Scientist: The target is a DUF4919 domain-containing protein, possibly just one domain of it.

Target sequence: MELRKFIATTIREYLNENVNNYTKLTDLAKQHDYETFLKKTDSLTSIYNILYRGMYDKELTDKSFFTDYIGHATQYGDYTDGIIYNNNNDVLYIDDNTFNNLRKNFEDISKKELNDIYSYYFKNHKLFDAMDGEYSDEISVIKFVSNFLKSNIPYTKVQQHKVKNDLLIPIMMYYAQIKGKNIIQFVGGDYSDYGGADEFVVNDVSRYNKLSDIWKSVN

Starting minibinder: SERERFIRVLLRQYEAGDGYVAVIRSFSAAAKRLARGLLIRYYRAIPGDEEKRAKVEEDLRVIAE

The predicted pose of the binder on its target:
């Protein structure tokens, strides 16, 4: 299939969407068990903004990772659920350009802002446990954050998993909170098969309708 | 809507060949996100087409830079 034909087909789907309601999802949910329903929602991702998560505990948790591909999510955990967000303005999108622009805002960062970032890091210490306590005091964290933000390293060139998880993602979560963005989308590095999809973090999952609840509403 | 405006801009630029990547890189963050979403869905819709998938992978990487 050629890209031009795909775009033309996708436009017709978008223009036929008067989809501020969940009718296509509830119609699909009426026809299938939950597991089949979830897989079939992949055909509706051109209409609905859906994020999926595989998990062990049956409950979606705040500040956890999501994917926009059901095939990726089902590789993890015993249970899969999803959320639907209606407003693209909920998303803070991170690539080299947007990260670089955000980093420029840090060039004149105040001591108060650095302390606020430090406090945010410890509030979300689950994301910082991978630092193994290396940056456990205020002065060390502030120096690390300041030095990294001044380094000019592009986001897509940060290849160390530990730096990405322990520094970049938490800083972007802090910025998302300040900017009133409930979802962060991080550009993936390798899109081959299921290994390179973009990564999403949802700060407050309770703001969105769950696919499990939609399914239950008609079953 | 922003989706409709974005898709119409993409169609106009697609007719100019591979120039659409440069145009997408110039978009606002919101519009760029939507354009990448379309490319990612296209990528997933063409399993087994190694040449087209490799081109979309490169385009997605360049757009993110």
């Amino acid at each position: 299939m050629e890209l031009r034909k795909f775009i033309a087909t996708t436009i017709r789907e978008y223009l036929n969407e008067n989809v501020n309601n969940y009718t296509k999802l509830t119609d699909l949910a009426k026809q299938h068990d939950y597991e089949t329903f979830l897989k079939k929602t992949d055909s509706l991702t051109s209409i609905y903004n859906i994020l999926y998560r595989g998990m062990y505990d049956k409950e979606l948790t705040d500040k956890s990772f999501f994917t926009d591909y059901i095939g990726h999510a089902t590789q993890y955990g015993d249970y899969t659920d999803g959320i639907i967000y209606n407003n693209n303005n909920d998303v803070l999108y991170i690539d080299d350009n947007t990260f670089n622009n955000l980093r420029k805002n840090f060039e004149d960062i105040s001591k108060k802002e650095l302390n606020d970032i430090y406090s945010y890091y410890f509030k979300n210490h689950k994301l910082f446990d991978a630092m193994d306590g290396e940056y456990s005091d205020e002065i060390s964290v502030i120096k690390f954050v300041s030095n990294f933000l001044k380094s000019n390293i592009p986001y897509t060139k940060v290849q160390q998993h530990k730096v990405k998880n322990d520094l970049l993602i938490p800083i972007m979560m802090y910025y998302a909170q300040i900017k009133g963005k409930n979802i962060i989308q991080f550009v993936g590095g390798d899109y081959s098969d299921y290994g390179g999809a973009d990564e999403f973090v949802v700060n407050d999952v309770s703001r969105y309708n769950k696919l499990s609840d939609i399914w239950k509403s008609v079953n | 809507s922003e989706r409709e405006r974005f898709i119409r801009v993409l169609l106009r630029q697609y007719e100019a060949g591979d120039g659409y990547v440069a145009v997408i890189r110039s978009f606002s963050a919101a519009a760029k996100r939507l354009a990448r979403g379309l490319l990612i869905r296209y990528y997933r819709a063409i399993p087994g087409d190694e040449e087209k998938r490799a081109k979309v992978e490169e385009d997605l990487r360049v757009i993110a830079e």

Colleague: All structures here are computed, and each effect comes from comparing predicted interfaces, not from measurement.

Scientist: Binder E4, in the first helix, rests against target L15. Assume E4D is introduced. Is binding predicted to drop?

Colleague: Yes, it's predicted to drop, and no reliable pose emerges. Aspartate keeps the charge but is shorter and less comfortable in helices, which may explain it.

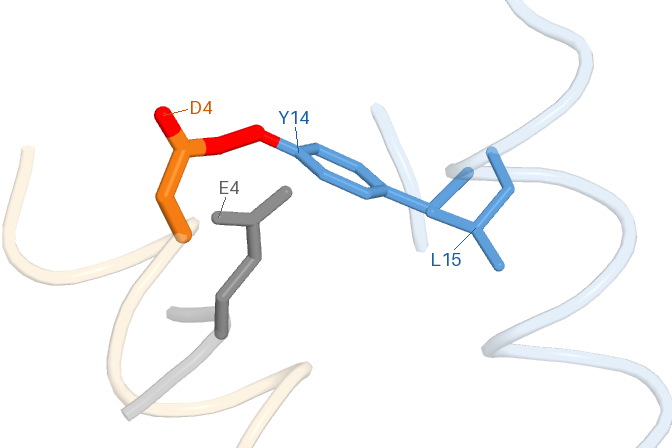
E4D near target Y14 and L15, with the old side chain gray, the new one orange and target residues blue. Dashes in these pictures mark polar contacts in a single prediction; a bond that most other predictions lack is treated as absent in the text.

Scientist: In the binder's third helix, L38 touches target Y14, while R44 forms a salt bridge with target D68 and leans on Y69. Hypothetically, would L38V+R44D make binding worse or better?

Colleague: Much worse, in the prediction, with no trustworthy pose. Aspartate probably repels target D68 and valine has less reach, but their effects can't be separated.

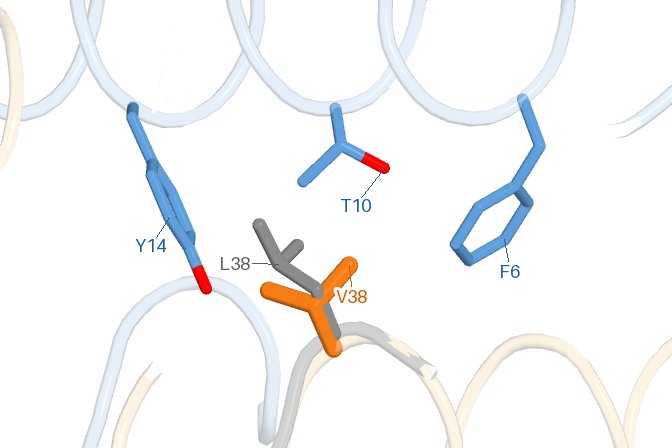
L38V near target F6, T10 and Y14.

Scientist: Binder I7 lies against target I11 and Y14. What is the net effect of I7R?

Colleague: A predicted loss, and the binder's placement becomes uncertain. Arginine brings charge to a greasy patch that likely prefers isoleucine.

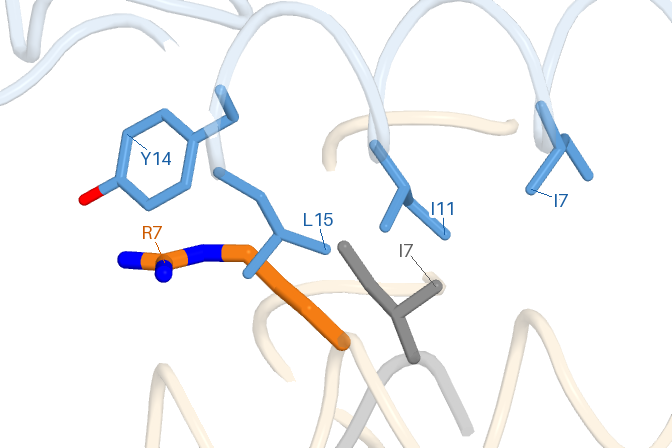
I7R near target I7, I11, Y14 and L15.

Scientist: Binder R41 contacts target F6 and S46 and hydrogen-bonds to Y14. Binder E4 and R44 still meet target L15 and D68, respectively. With E4Y+R41L+R44Y, is binding predicted to drop?

Colleague: Yes, it's predicted to drop sharply, without a dependable pose. Removing both arginines' polar contacts is a plausible cause, though E4Y could contribute.

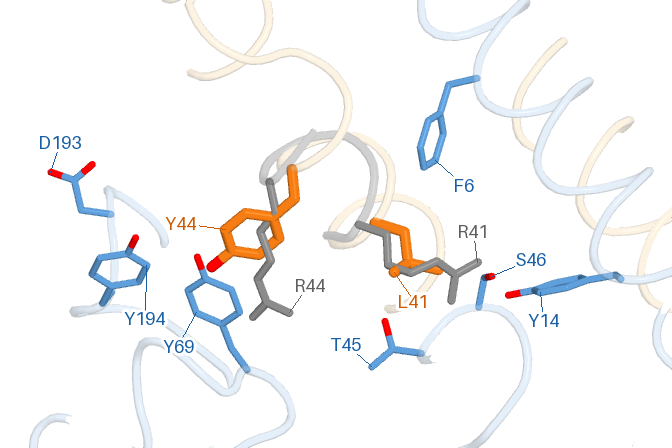
R41L and R44Y near target F6, Y14, S46 and Y69.

Scientist: Binder E2 has no steady contact, and A29, in the third helix, grazes target Y93 and T98. Would E2D+A29P be worse or better?

Colleague: Better, as modelled, so this becomes the current lead. Neither position gains contacts, but binder L38 trades target Y14 for F6 and I7, binder L11 reaches target R4, and binder I46 loosens from target M1. Proline might adjust the backbone, though neither replacement can take sole credit.

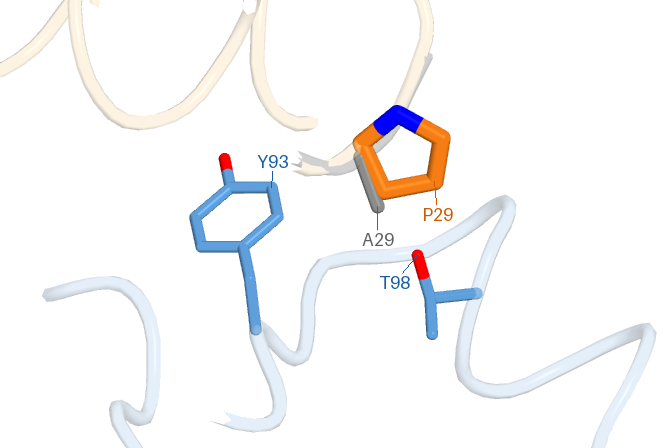
A29P near target Y93 and T98.

Scientist: Binder I46, in a loop, now only brushes target M1. What is the net effect of I46Y on the current lead?

Colleague: A large predicted loss, with no convincing pose. So faint a contact doesn't explain that; tyrosine may crowd the target or disturb the binder's fold.

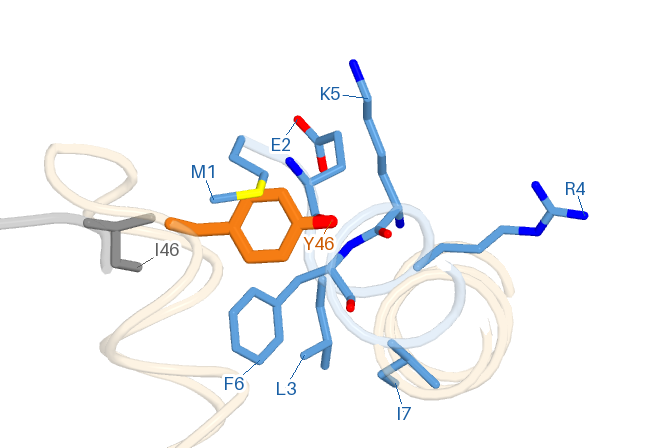
I46Y near target M1 through I7.

Scientist: In the binder's fourth helix, L60 touches target Y191, while A64 touches target V187 and makes a backbone hydrogen bond with D96. Assume L60F+A64E. Does predicted binding drop?

Colleague: Yes, predicted binding falls steeply, and the pose is unresolved. Glutamate may be repelled by target D95 and D96, or phenylalanine may be too bulky.

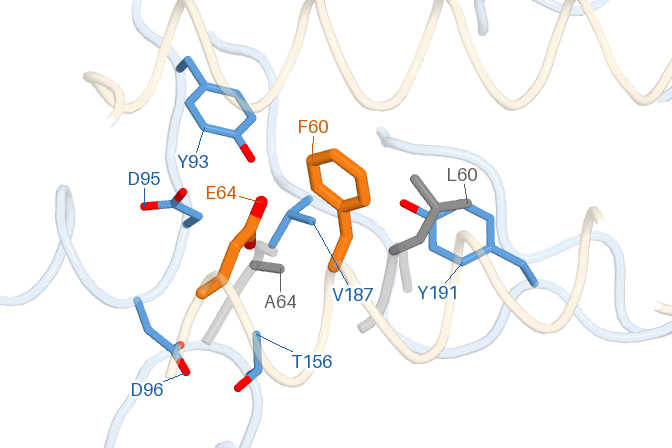
L60F and A64E near target D95, D96, V187 and Y191.

Scientist: Binder R36 pairs with target D198, hydrogen-bonds to Y93 and Y191, and touches V187. Binder Y42 contacts target E2, L3 and F6 and hydrogen-bonds to the backbone of M1 and L3. Would R36S+Y42R be worse or better?

Colleague: Far worse, by prediction, with no settled pose. Serine likely can't reach arginine's partners, and arginine is a poor substitute for an aromatic ring.

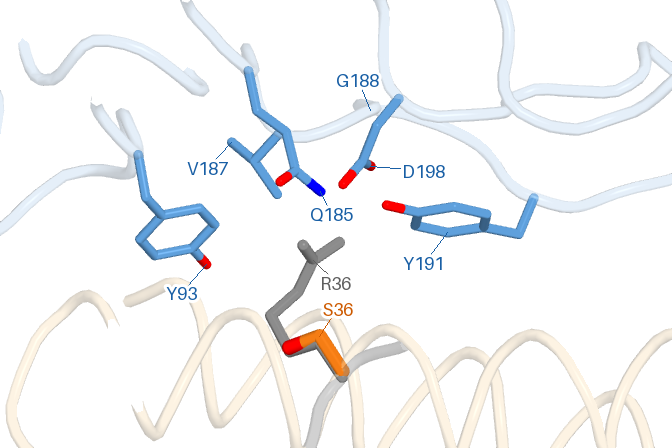
R36S near target Y93, V187, Y191 and D198.

Scientist: Binder I63, in the fourth helix, just skims target D95. What net effect does I63W have?

Colleague: A large computed loss, leaving no credible pose. The old contact explains little, but tryptophan's bulk may not fit here.

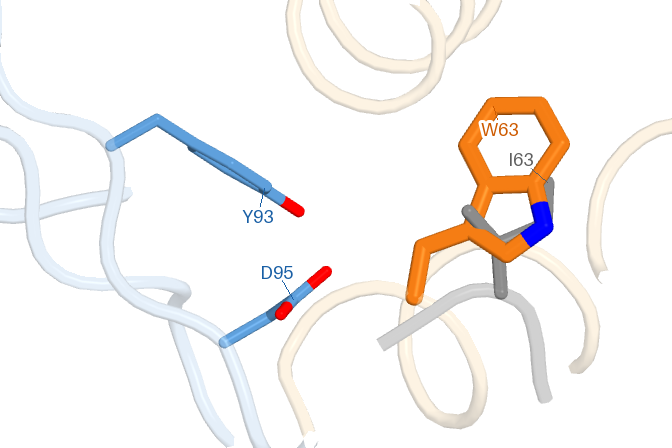
I63W near target Y93 and D95.

Scientist: Binder R36, Y42 and A64 meet target D198, L3 and V187, respectively. Assume R36V+Y42K+A64Y. Is binding predicted to drop?

Colleague: Yes, it's predicted to plunge, and placement is unreliable. The variant gives up a salt bridge and a ring while adding bulk at 64; any could be responsible.

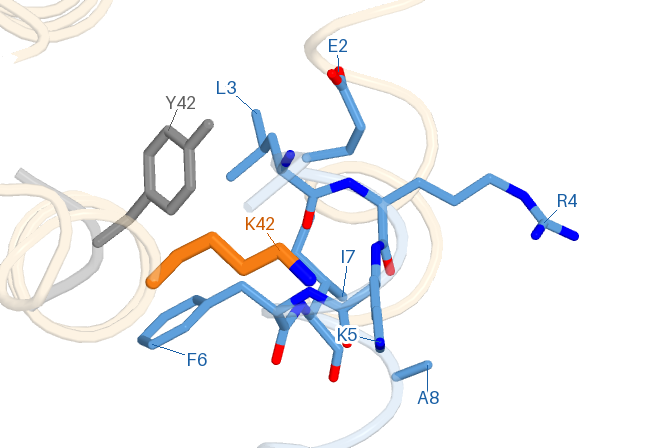
Y42K near target E2, L3 and F6.

Scientist: Binder L39 touches target L3, binder I46 brushes target M1, and binder A64 sits against target V187. Would L39M+I46L+A64G be worse or better?

Colleague: Much worse in the model, with no firm pose. Glycine can still make backbone hydrogen bonds, but loses the methyl group and may loosen the helix. The two conservative replacements could matter too.

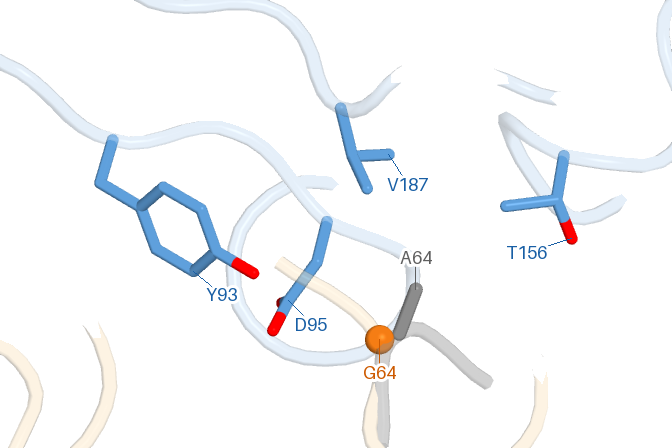
A64G near target Y93, D95 and V187.

Scientist: Binder L38 nestles against target F6, I7 and T10. Binder Y42 holds the target's N-terminus, and binder K52 pairs with target E2. What is the net effect of L38W+Y42I+K52M?

Colleague: A heavy predicted loss, with the pose in doubt. Tryptophan may overfill its space, isoleucine lacks tyrosine's hydroxyl, and methionine can't form the salt bridge.

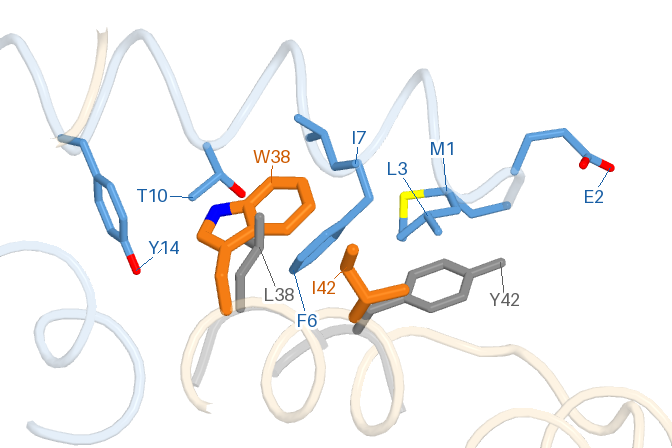
L38W and Y42I near target M1, L3, F6, I7 and T10.

Scientist: Binder Y14 lies on target L3 and R4, binder R36 pairs with target D198, and the binder's terminal E65 grazes target D96, T156 and K157. With Y14M+R36S+E65R, does predicted binding drop?

Colleague: Yes, predicted binding drops greatly, and no clear pose remains. Losing R36's network is again a suspect, though never an isolated one.

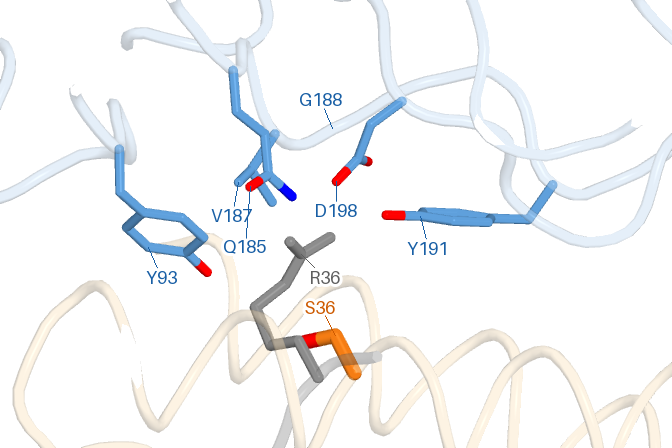
R36S near target Y93, Q185, Y191 and D198.

Scientist: Binder Q13, in the first helix, has no steady target contact. Hypothetically, is Q13M worse or better?

Colleague: Better, according to the prediction, and it becomes the current lead. Methionine reaches target I7 and the pose shifts. Binder F6 gains target T10 and Y14, and binder L10 gains target T10, while binder E4, I7 and L11 lose contact with target L15, I11 and R4, respectively. A nonpolar side chain probably suits this greasy helix face.

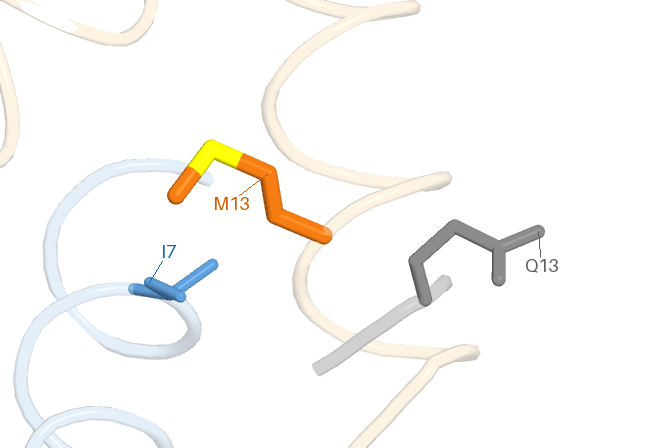
Q13M near target I7, with the old binder laid onto the new pose.

Scientist: Binder Y14 now touches target R4, I7 and A8. Binder Y43 and L60 both touch target Y191, with Y43 hydrogen-bonding to its backbone. What is the net effect of Y14W+Y43V+L60Q?

Colleague: A large predicted loss, without a reliable pose. Valine and glutamine probably cover target Y191 poorly, and tryptophan may crowd the target's helix.

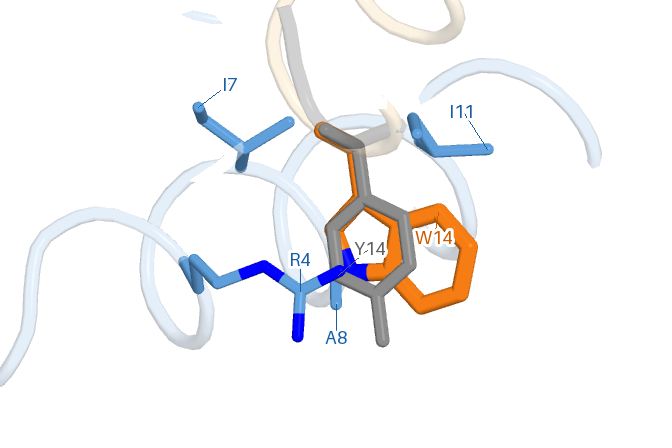
Y14W near target R4, I7, A8 and I11.

Scientist: Binder A30 has no steady contact, K52 pairs with target E2, and binder E57 touches target Y191. Assume A30G+K52L+E57K. Is binding predicted to drop?

Colleague: No, it's predicted to rise, making this the current lead. Binder G30 has no steady partner, L52 brushes target M1, and K57 grazes target D190, Y191 and S192. Binder P29, K32 and R33 gain contacts with target T98, D95 and Y85, respectively, while binder M13 loses target I7. Lysine may suit the acidic D190, but the credit can't be divided. The salt bridge at 52 appears dispensable.

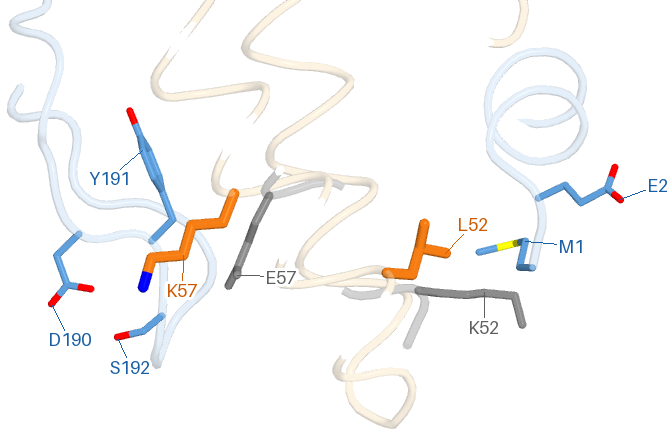
K52L and E57K near target M1, E2, D190, Y191 and S192.

Scientist: Binder L10 rests on target T10 and I11. Would L10M be worse or better?

Colleague: Neither, as predicted, so the current lead keeps leucine. Methionine adds a contact with target Y14, while binder R44 loses a hydrogen bond to target D68's backbone. Either nonpolar side chain seems to fit.

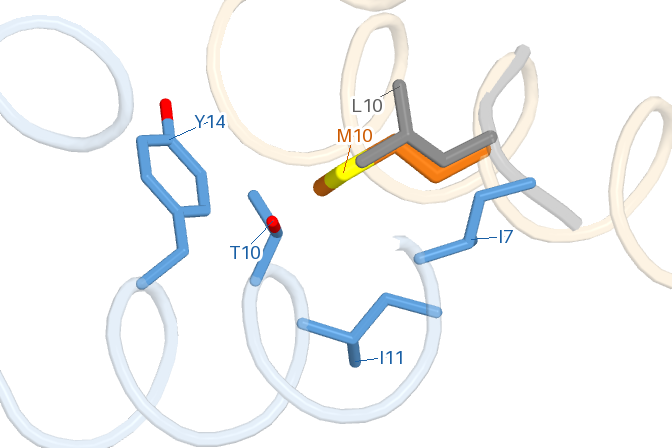
L10M near target I7, T10, I11 and Y14.

Scientist: Binder R5 skims target N89, and binder A64 touches target V187. Binder R33 hydrogen-bonds to target Y85, N88 and Q185 and lies over V91 and Y93. What is the net effect of R5L+R33H+A64N?

Colleague: A large predicted loss, with no dependable pose. Histidine is probably too short for that network, though the other replacements may share the blame.

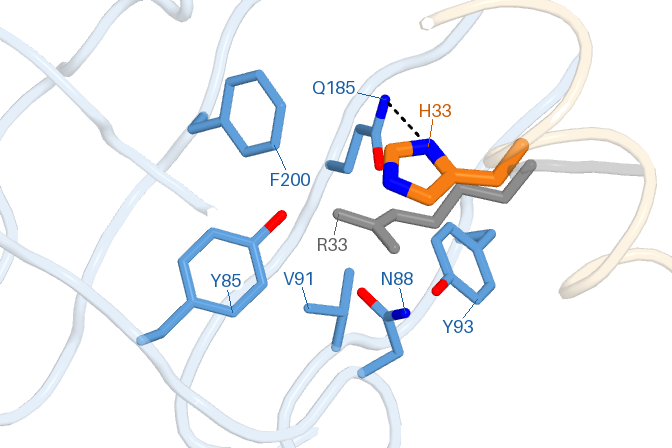
R33H near target Y85, N88, V91, Y93 and Q185.

Scientist: Which design comes out best, and what does this target want?

Colleague: The best carries E2D+Q13M+A29P+A30G+K52L+E57K, with a confidently modelled interface and far better predicted binding than the start.

Final sequence: SDRERFIRVLLRMYEAGDGYVAVIRSFSPGAKRLARGLLIRYYRAIPGDEELRAKVKEDLRVIAE

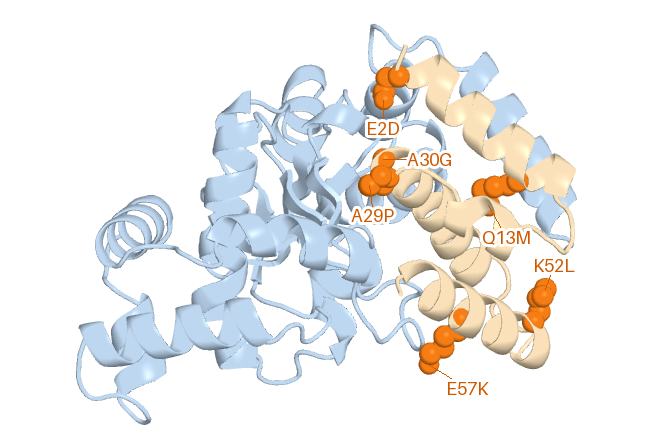
The final complex, with the target pale blue, the binder pale orange and side chains that differ from the start as orange spheres.

Colleague: The predictions favor nonpolar side chains against the target's N-terminal helix: binder F6, I7, L11, L38 and L39, with leucine or methionine at 10 and tyrosines at 14 and 42. They also favor methionine over glutamine at 13.

Elsewhere, they favor long, positive side chains: binder R33 for target Y85, N88 and Q185, R36 for target Y93 and D198, R44 for target D68, and K32 for target D95. Binder R41 rests on target F6, T45 and S46, and little A64 fits beside target V187. Evidence for these arginines, the tyrosines and A64 comes from combined replacements, so their individual importance is uncertain.

The predictions argue against aspartate at binder position 4, arginine at 7, tyrosine at 46 and tryptophan at 63. They favor keeping the central contacts intact and refining their edges, without forcing in large rings.